# Reading a nanobody interface, change by change

The target, a glyoxalase/bleomycin resistance protein/dihydroxybiphenyl dioxygenase from Pezizomycotina: MASPSSYPPGTHHVPPPRASSPATANFRLNHLMLRITNPEASLRFYNDFLGLHTIFVFNTGAWTIYYLGPPSVSMSELGTASGLLELYHIPGHLDAYKNGNENGGEGFGHIGFTVPDVENALQRAAEFGFKVIKPLGENGVETMGVPSFVKDEDVVEGYKFVFRQLAFVVDPDGYWVELVPQVVRSPSN

The starting nanobody: QVKLQESGGGLVQPGESLTLSCAVSVRISDLRSVGWYRQAPGKQREMVASILKDGSTIYLDSVKGRFTVSRDNTKNTVKLQMNSLKPEDTAIYYCNAYRLESGRIYDYWGQGTQVTVSS

This is the structural model for those sequences.
């Protein structure tokens, strides 16, 4: 078995502040891209349920790009924004895409949205007919996005304390979407 | 493979009650959710009531206080008690369940049972 990390388990390690570098001034994590099978379904999930809006749609001639973001972001602000989601609809691809959590994980895990009220968001998800993978309060490894060789008893209580505050839903293509309260309580020492 | 079979539908007068039942071919405790959807003519299918794995329940706003969803893990059945029925509750009611298996959601539907509340 591989050696565990040298960090003590079960608490947040908070490294010292890092000085800003001129070489990366104004860099930001701008967007993520997902491949989708049904744009109408995805827009219902990300716009109607989660409150994004379509900033633009671009037909490349071979596939269509739906570029989503917070309602406050216009096309002229793409270069300075964060929290953008790019969706590719490739009409020739009919098979389901892998979500990254199948069969012990394939690299991609999930995207996350912070929301003011996770229970309300879960209620709304169910009313829309969306699937809830994990409600608040649960701590099963099958919902942690880890391989099957990780057992429940391998996961320390400090992480379970954090994890029970989180929820997961699944989008129309099976991608996992985490619902995170805007304040997550840390485990006590 | 999960198989779901509804029963208990019928024709009733406004204000009356019905109990729908769904036989489930696997242990209900192995499912992420069991519950009920309905579809009226010309409308989209909508969630009516669900029970999540932790036992928490979710209801469509228009049925809260009138409908109660429950499960019996010994008999592998899911029930929907429908009280104070109204004509707008007329629909085909479908039992639904989904399961998380190795990171993937698998969704299962029954064939449906008709509930008609006379106007």
């Amino acid at each position: 078995m591989a050696s565990p990390s040298s960090y003590p388990p079960g608490t947040h390690h908070v490294p010292p502040p890092r000085a800003s570098s001129p070489a990366t001034a104004n860099f930001r994590l701008n967007h993520l891209m997902l491949r989708i099978t049904n744009p109408e379904a995805s827009l219902r999930f990300y716009n109607d349920f989660l409150g994004l809006h379509t900033i633009f749609v671009f037909n490349t001639g071979a596939w269509t790009i739906y570029y989503l973001g917070p309602p406050s972001v216009s096309m002229s602000e793409l270069g300075t924004a964060s929290g953008l989601l790019e969706l590719y609809h490739i009409p020739g691809h009919l098979d389901a895409y892998k979500n990254g959590n199948e069969n012990g994980g394939e690299g991609f895990g999930h995207i996350g949205f912070t929301v003011p009220d996770v229970e309300n968001a879960l209620q709304r998800a169910a009313e829309f007919g969306f699937k809830v993978i994990k409600p608040l309060g649960e701590n099963g490894v099958e919902t942690m996005g880890v391989p099957s060789f990780v057992k429940d008893e391998d996961v320390v209580e400090g992480y379970k304390f954090v994890f029970r505050q989180l929820a997961f839903v699944v989008d129309p293509d099976g991608y996992w979407v985490e619902l995170v309260p805007q304040v997550v309580r840390s485990p006590s020492n | 493979q999960v198989k779901l079979q509804e029963s208990g539908g019928g024709l009733v007068q406004p204000g009356e009650s019905l109990t729908l039942s769904c036989a489930v071919s696997v242990r209900i405790s192995d499912l992420r959710s069991v519950g009920w959807y309905r579809q009226a003519p010309g409308k989209q299918r909508e969630m009516v009531a669900s029970i999540l794995k932790d036992g928490s329940t979710i209801y469509l706003d228009s049925v809260k206080g009138r409908f109660t969803v429950s499960r019996d893990n010994t008999k592998n059945t899911v029930k929907l008690q429908m009280n104070s029925l109204k004509p707008e509750d007329t629909a085909i009611y479908y039992c639904n369940a989904y399961r998380l298996e190795s990171g993937r959601i698998y969704d299962y539907w029954g064939q449906g049972t008709q509930v008609t509340v006379s106007s």

Residues are numbered sequentially along each chain, not by an antibody scheme. Every structure and effect on binding here comes from computation rather than experiment.

The nanobody starts against a target helix bearing Q123, A126 and E127, a loop running from K131 to E142, and a patch around E102, V170 and W176. Each design changes the incumbent, the best binder so far, and is compared with it.

## Design 1

Could D54→N/Y59→H/G103→T/D107→Y boost affinity? No, predicted binding falls sharply.

In the incumbent, D54 grazes the target's P135, L136 and E138, and D107 forms a salt bridge with target K131. Binder Y59 and G103 make backbone hydrogen bonds, the first to Q123, the second to N99 and W176. The variant cannot be placed reliably. Tyrosine lacks the charge for the bridge, but any of the changes could be responsible.

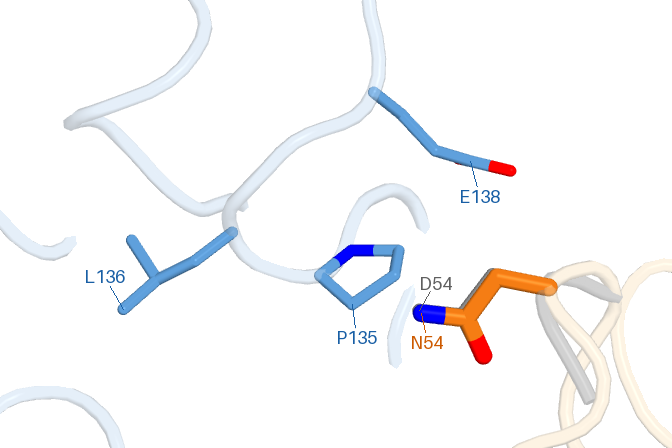
D54→N overlaid on the earlier pose near P135, L136 and E138, with the old side chain gray, the new one orange and target residues blue. Here and below, any dashes link polar atoms that lie close in one sampled model; a bond that most other predictions lack is treated as absent in the text.

## Design 2

Is I105→V an upgrade? No, it is a predicted sidegrade.

In CDR3, I105 rests against the target's K131, I133 and V170. Valine, one carbon shorter, keeps only V170, which suggests that the extra reach adds little. The incumbent stays.

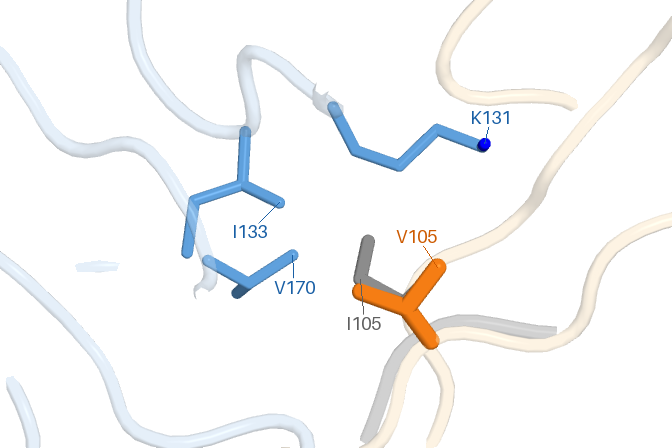
I105→V beside target K131, I133 and V170.

## Design 3

Is the R32→A/D54→F/Y59→G/D107→A variant worth pursuing? No, it is predicted to bind far worse.

R32 in CDR1 pairs with the target's E138 and E142 and hydrogen-bonds to the I133 backbone. Alanines at 32 and 107 give up salt bridges, while phenylalanine adds bulk at 54 and glycine may loosen the backbone at 59. No dependable pose emerges to separate these effects.

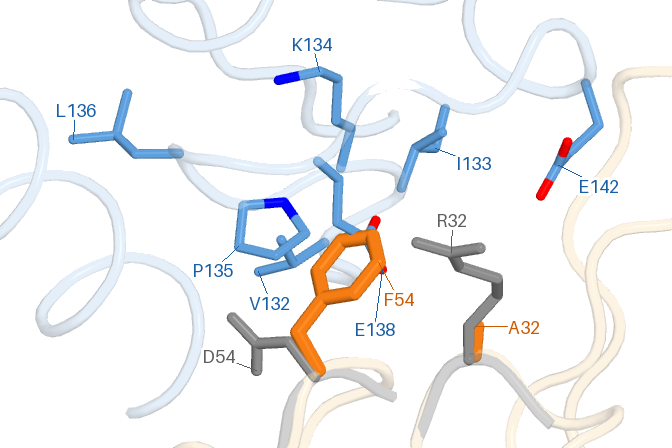
R32→A and D54→F overlaid on the earlier pose near target I133, P135, E138 and E142.

## Design 4

How does R32→L/I58→D/Y59→A/S102→R look for binding? Poor: it deteriorates greatly in the prediction.

Leucine cannot replace R32's charge pairs, and aspartate puts a charge where I58 lay against target Q123 and A126. Binder Y59 and S102 bond through their backbones, so the cost of replacing them is less obvious. The variant's position is too uncertain to tell.

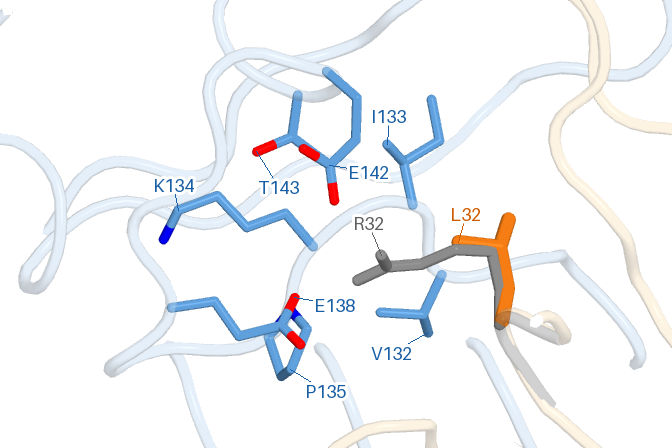
R32→L overlaid on the earlier pose near target I133, E138 and E142.

## Design 5

With Y59→D/S102→A/G103→Q/D107→S, would the binder hold on more firmly? No, the model has it holding far less firmly.

No trustworthy pose is found. Glutamine may crowd the CDR3 turn where G103 bonds to target N99 and W176, and serine forfeits the bridge to K131. Y59 has changed in every large loss so far, but never alone, so its role remains open.

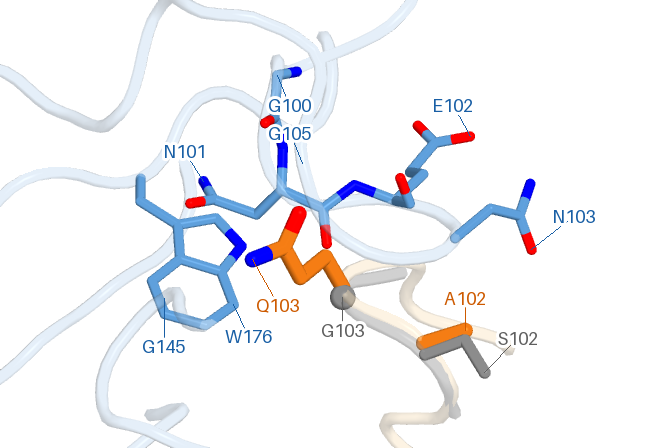
G103→Q and S102→A overlaid on the earlier pose near target E102, N103 and W176.

## Design 6

Could K53→N/Y59→R/Y98→E/L100→I strengthen binding? No, it likely weakens it greatly.

The binder's K53 pairs with target E142, Y98 lies along K131 and bonds to the V132 backbone, and L100 touches E142 and W176. These changes remove a charge pair and an aromatic ring and reshape a hydrophobic contact. Without a credible pose, blame cannot be divided.

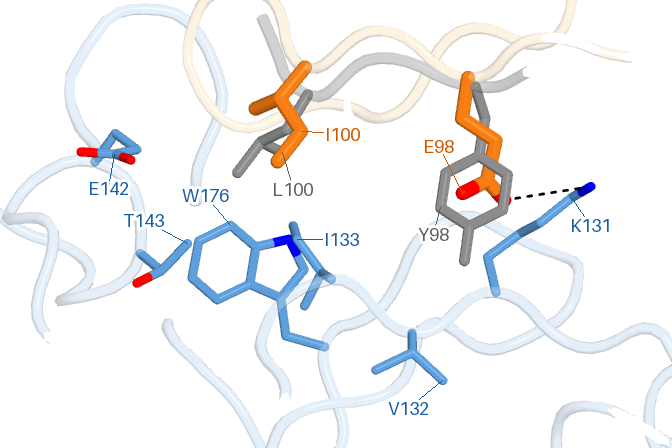
L100→I and Y98→E near target K131, V132, E142 and W176.

## Design 7

Is S102→G an improvement? No, computed binding is about level.

Binder residue 102 meets target N103 backbone to backbone. Glycine preserves that hydrogen bond, so the serine side chain appears dispensable. The incumbent stays.

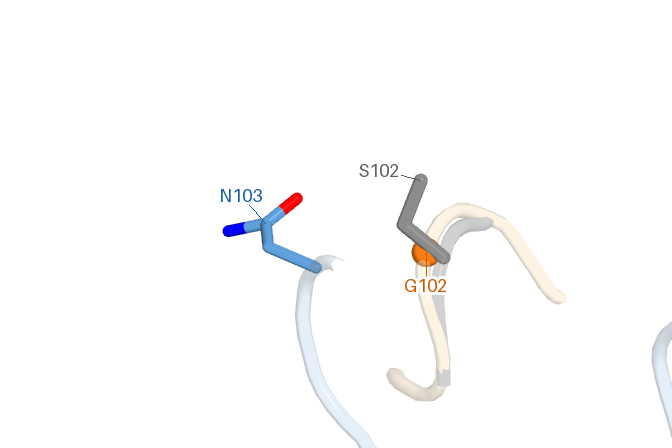
S102→G beside target N103.

## Design 8

Is D54→S/S56→N/Y98→F/I105→V worth pursuing? Yes, it is predicted to bind better, and it becomes the incumbent.

S54 hydrogen-bonds to target E138, plausibly a better partnership than one acid beside another. N56 brushes P135 and L136, which S56 did not steadily reach. F98 stays against K131 but lacks the hydroxyl and loses the bond to V132, while V105 only grazes V170.

The framework also engages: binder Q44 meets target R44, E46 meets E127, and M47 bonds to the A126 backbone. Binder I58 leaves A126, and D61 no longer sits near the like-charged E127. No single change can claim the gain.

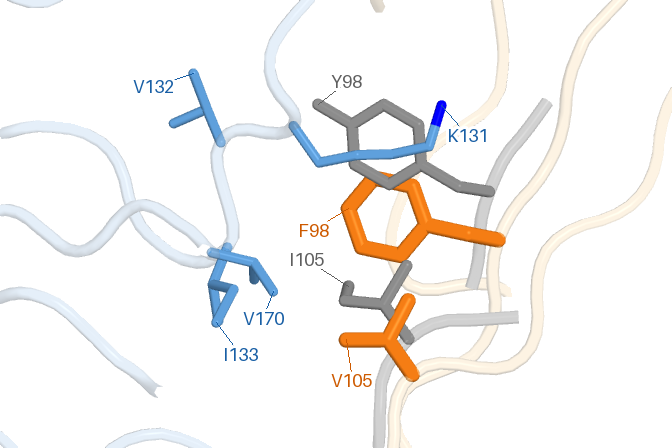
Y98→F and I105→V near target K131, V132, I133 and V170.

## Design 9

How does D107→Q look? Poor, with a steep drop in predicted binding.

Glutamine can hydrogen-bond but cannot reproduce aspartate's salt bridge with target K131, and this change alone leaves the binder without a reliable pose. The charge pair is probably an anchor. Its removal may also have contributed in designs 1, 3 and 5.

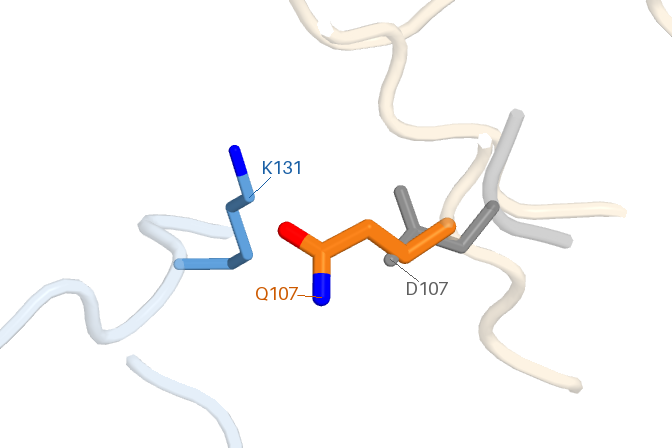
D107→Q beside target K131.

## Design 10

Would S102→G give the present incumbent a firmer hold? Yes, the predicted hold is firmer, and the change is kept.

Glycine now makes backbone hydrogen bonds with both E102 and N103 of the target, although binder D61 loses one to Q123. Its flexibility may help the turn fit. The same change was neutral in design 7, so its value seems to depend on the rest of the binder.

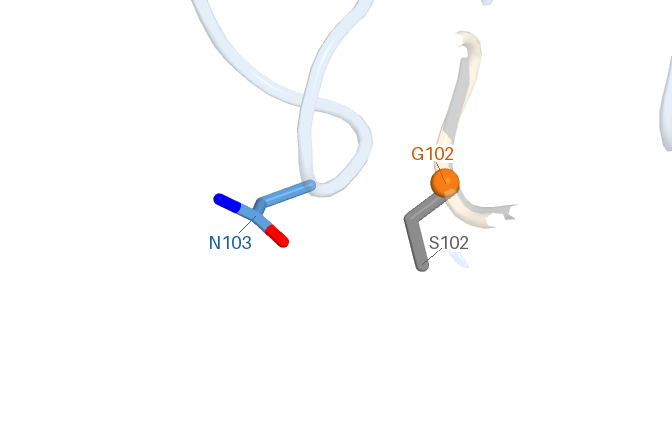
S102→G next to target N103.

## Design 11

Could L31→F raise affinity? Yes, predicted binding rises greatly, making this the incumbent.

Neither side chain at this CDR1 position steadily touches the target, yet the pose shifts. Neighboring R32 gives up its salt bridges to target E138 and E142 and its bond to I133, instead pairing with E102 and lying against W176. Binder Q44 gains a hydrogen bond to target R44. The larger ring may act indirectly, by reshaping CDR1.

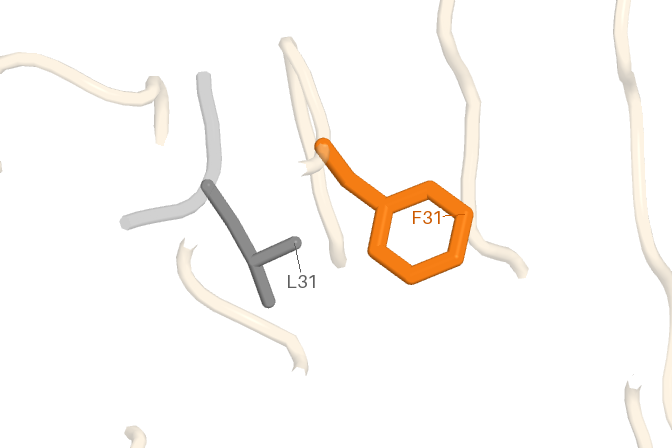
L31→F, with no target residue close enough to be drawn.

## Design 12

Is S54→R/I58→L/L100→Q/V105→R an upgrade? No, the model calls it a sidegrade, and the incumbent stays.

R54 trades the hydrogen bond to target E138 for salt bridges with E142 and D152. L58 touches V132 and P135, as isoleucine did. Q100 replaces leucine's packing against E102 and W176 with hydrogen bonds to G174 and W176. R105 keeps valine's contact with D173 and bonds to the D171 backbone, but approaches the positive K131. Repulsion and the cost of burying polar groups may offset the new bonds.

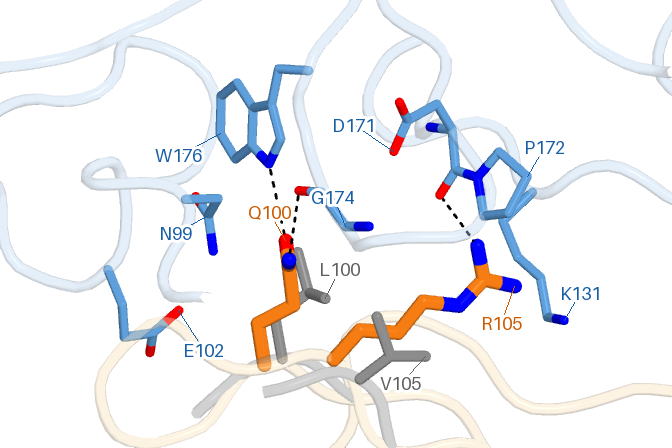
L100→Q and V105→R among target E102, K131, D171, G174 and W176.

## Design 13

Is V105→H worth pursuing? No, it is expected to bind far worse.

Histidine leaves target D173, touches V170 and G174, and hydrogen-bonds to W176. Meanwhile, binder R32 loses both E102 and W176, and Q44 loses its bond to the E127 backbone. Size alone is an unlikely cause, since arginine was tolerated in design 12, albeit with other changes. The rigid ring may instead disturb R32's seat at W176.

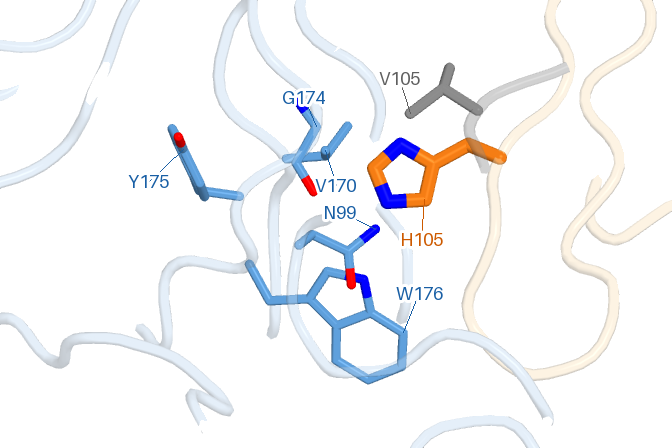
V105→H near target V170, G174 and W176, with the old binder overlaid on the new pose.

## Design 14

How does S33→D look for binding? Poor: the computed loss is large.

S33 in CDR1 only skims target K131. An acid near that lysine might seem attractive, but the variant has no convincing pose. The contacts do not explain why, though crowding negative charge near binder D107 is one possibility.

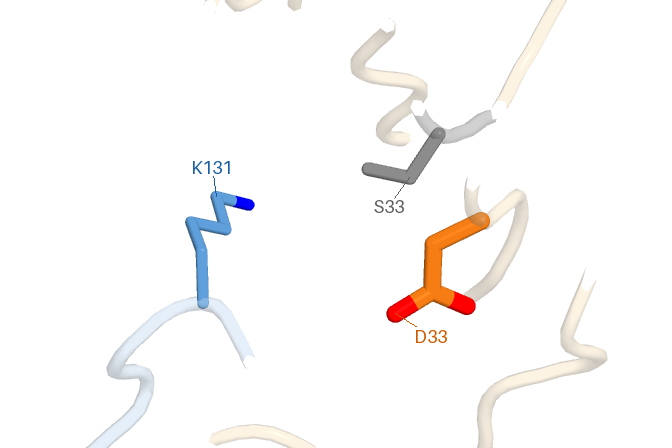
S33→D beside target K131.

## Design 15

With L52→K, would the binder grip more firmly? No, its predicted grip is far weaker.

L52 in CDR2 rests against target P135. Lysine keeps that contact and adds a hydrogen bond to the V132 backbone, but the pose shifts. Binder R32 abandons E102 and W176 for its old partners I133, E138 and E142, and Y37 leaves K131. This largely reverses R32's move in design 11, suggesting that the arrangement matters more than one extra bond.

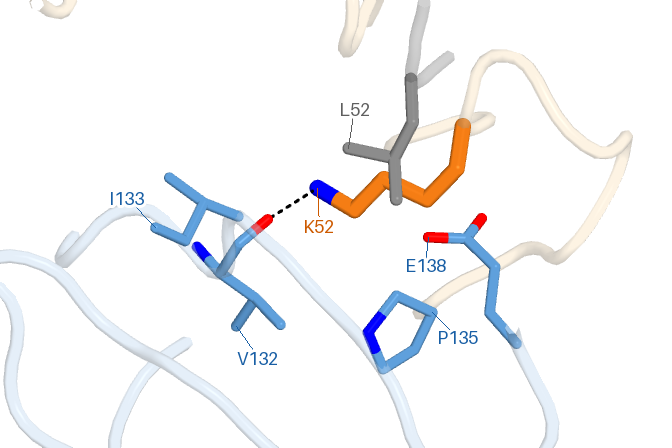
L52→K near target V132, I133, P135 and E138.

## Design 16

Could R32→K/S33→Q/F98→R/R104→W boost binding? No, it likely reduces it sharply.

Lysine keeps R32's charge but lacks its flat guanidinium group, which suits a tryptophan such as target W176. Arginine brings positive charge to where F98 touches K131 and V170. Bulk also grows at 33, near K131, and at 104, which touches target A96. The pose is too uncertain to test these explanations.

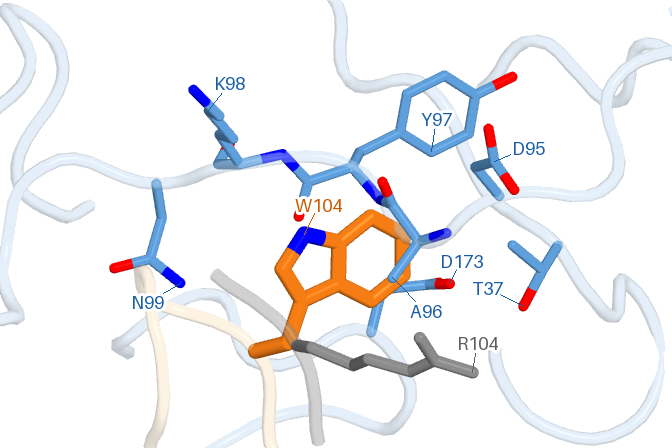
R104→W overlaid on the earlier pose near target A96, Y97, K98 and N99.

## Design 17

Is N56→S/I58→V/F98→R/G102→R an upgrade? No, it is a large predicted downgrade.

Binder N56 only brushes target E138, and G102 lightly touches K98 and E102. Valine shortens I58's reach toward V132 and P135, and the turn loses its flexible glycine. No reliable pose results. F98→R recurs from design 16, making repulsion from K131 a reasonable but unproven suspect.

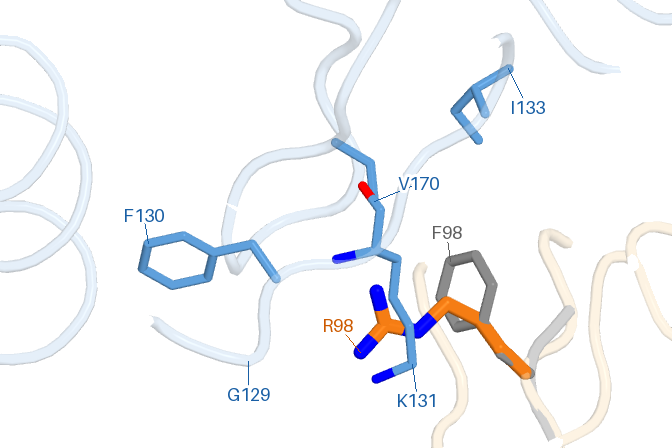
F98→R overlaid on the earlier pose near target K131, I133 and V170.

## What this target wants

The best binder is design 11, which carries L31→F/D54→S/S56→N/Y98→F/S102→G/I105→V. It is predicted to bind far better than the start, and its interface is modelled with confidence.

Its sequence: QVKLQESGGGLVQPGESLTLSCAVSVRISDFRSVGWYRQAPGKQREMVASILKSGNTIYLDSVKGRFTVSRDNTKNTVKLQMNSLKPEDTAIYYCNAFRLEGGRVYDYWGQGTQVTVSS

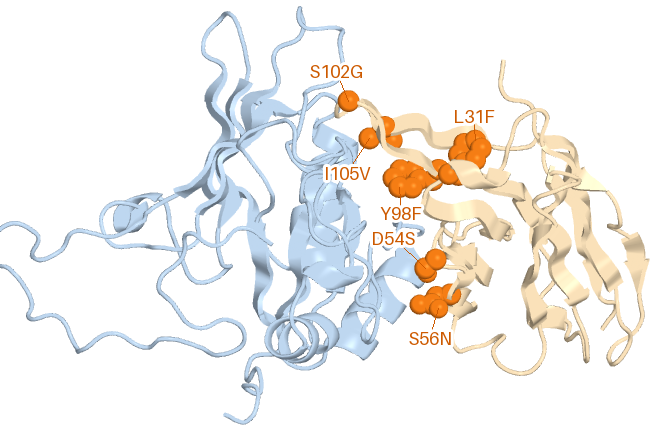
The final complex, with the target pale blue, the binder pale orange and side chains that differ from the start as orange spheres.

The predictions favor an acid at binder position 107 to pair with target K131, with the aromatic Y37 and F98 lying against that lysine. They favor arginine at 32 reaching target E102 and W176, supported indirectly by phenylalanine at 31, and glycine at 102 in this setting.

Hydrophobic side chains at 52 and 58 cover the target's V132–P135 stretch, and serine at 54 bonds to E138. Leucine at 100 and valine at 105 suffice, as a set of more polar replacements brings no predicted gain. Binder Q44, E46, M47 and residues 59–61 hold the target's helices, though their individual importance is untested.

The predictions argue against glutamine at 107, aspartate at 33, lysine at 52 and histidine at 105, and less certainly against a charge at 98. Above all, they disfavor new contacts that come at the cost of the K131 salt bridge or R32's place beside E102 and W176.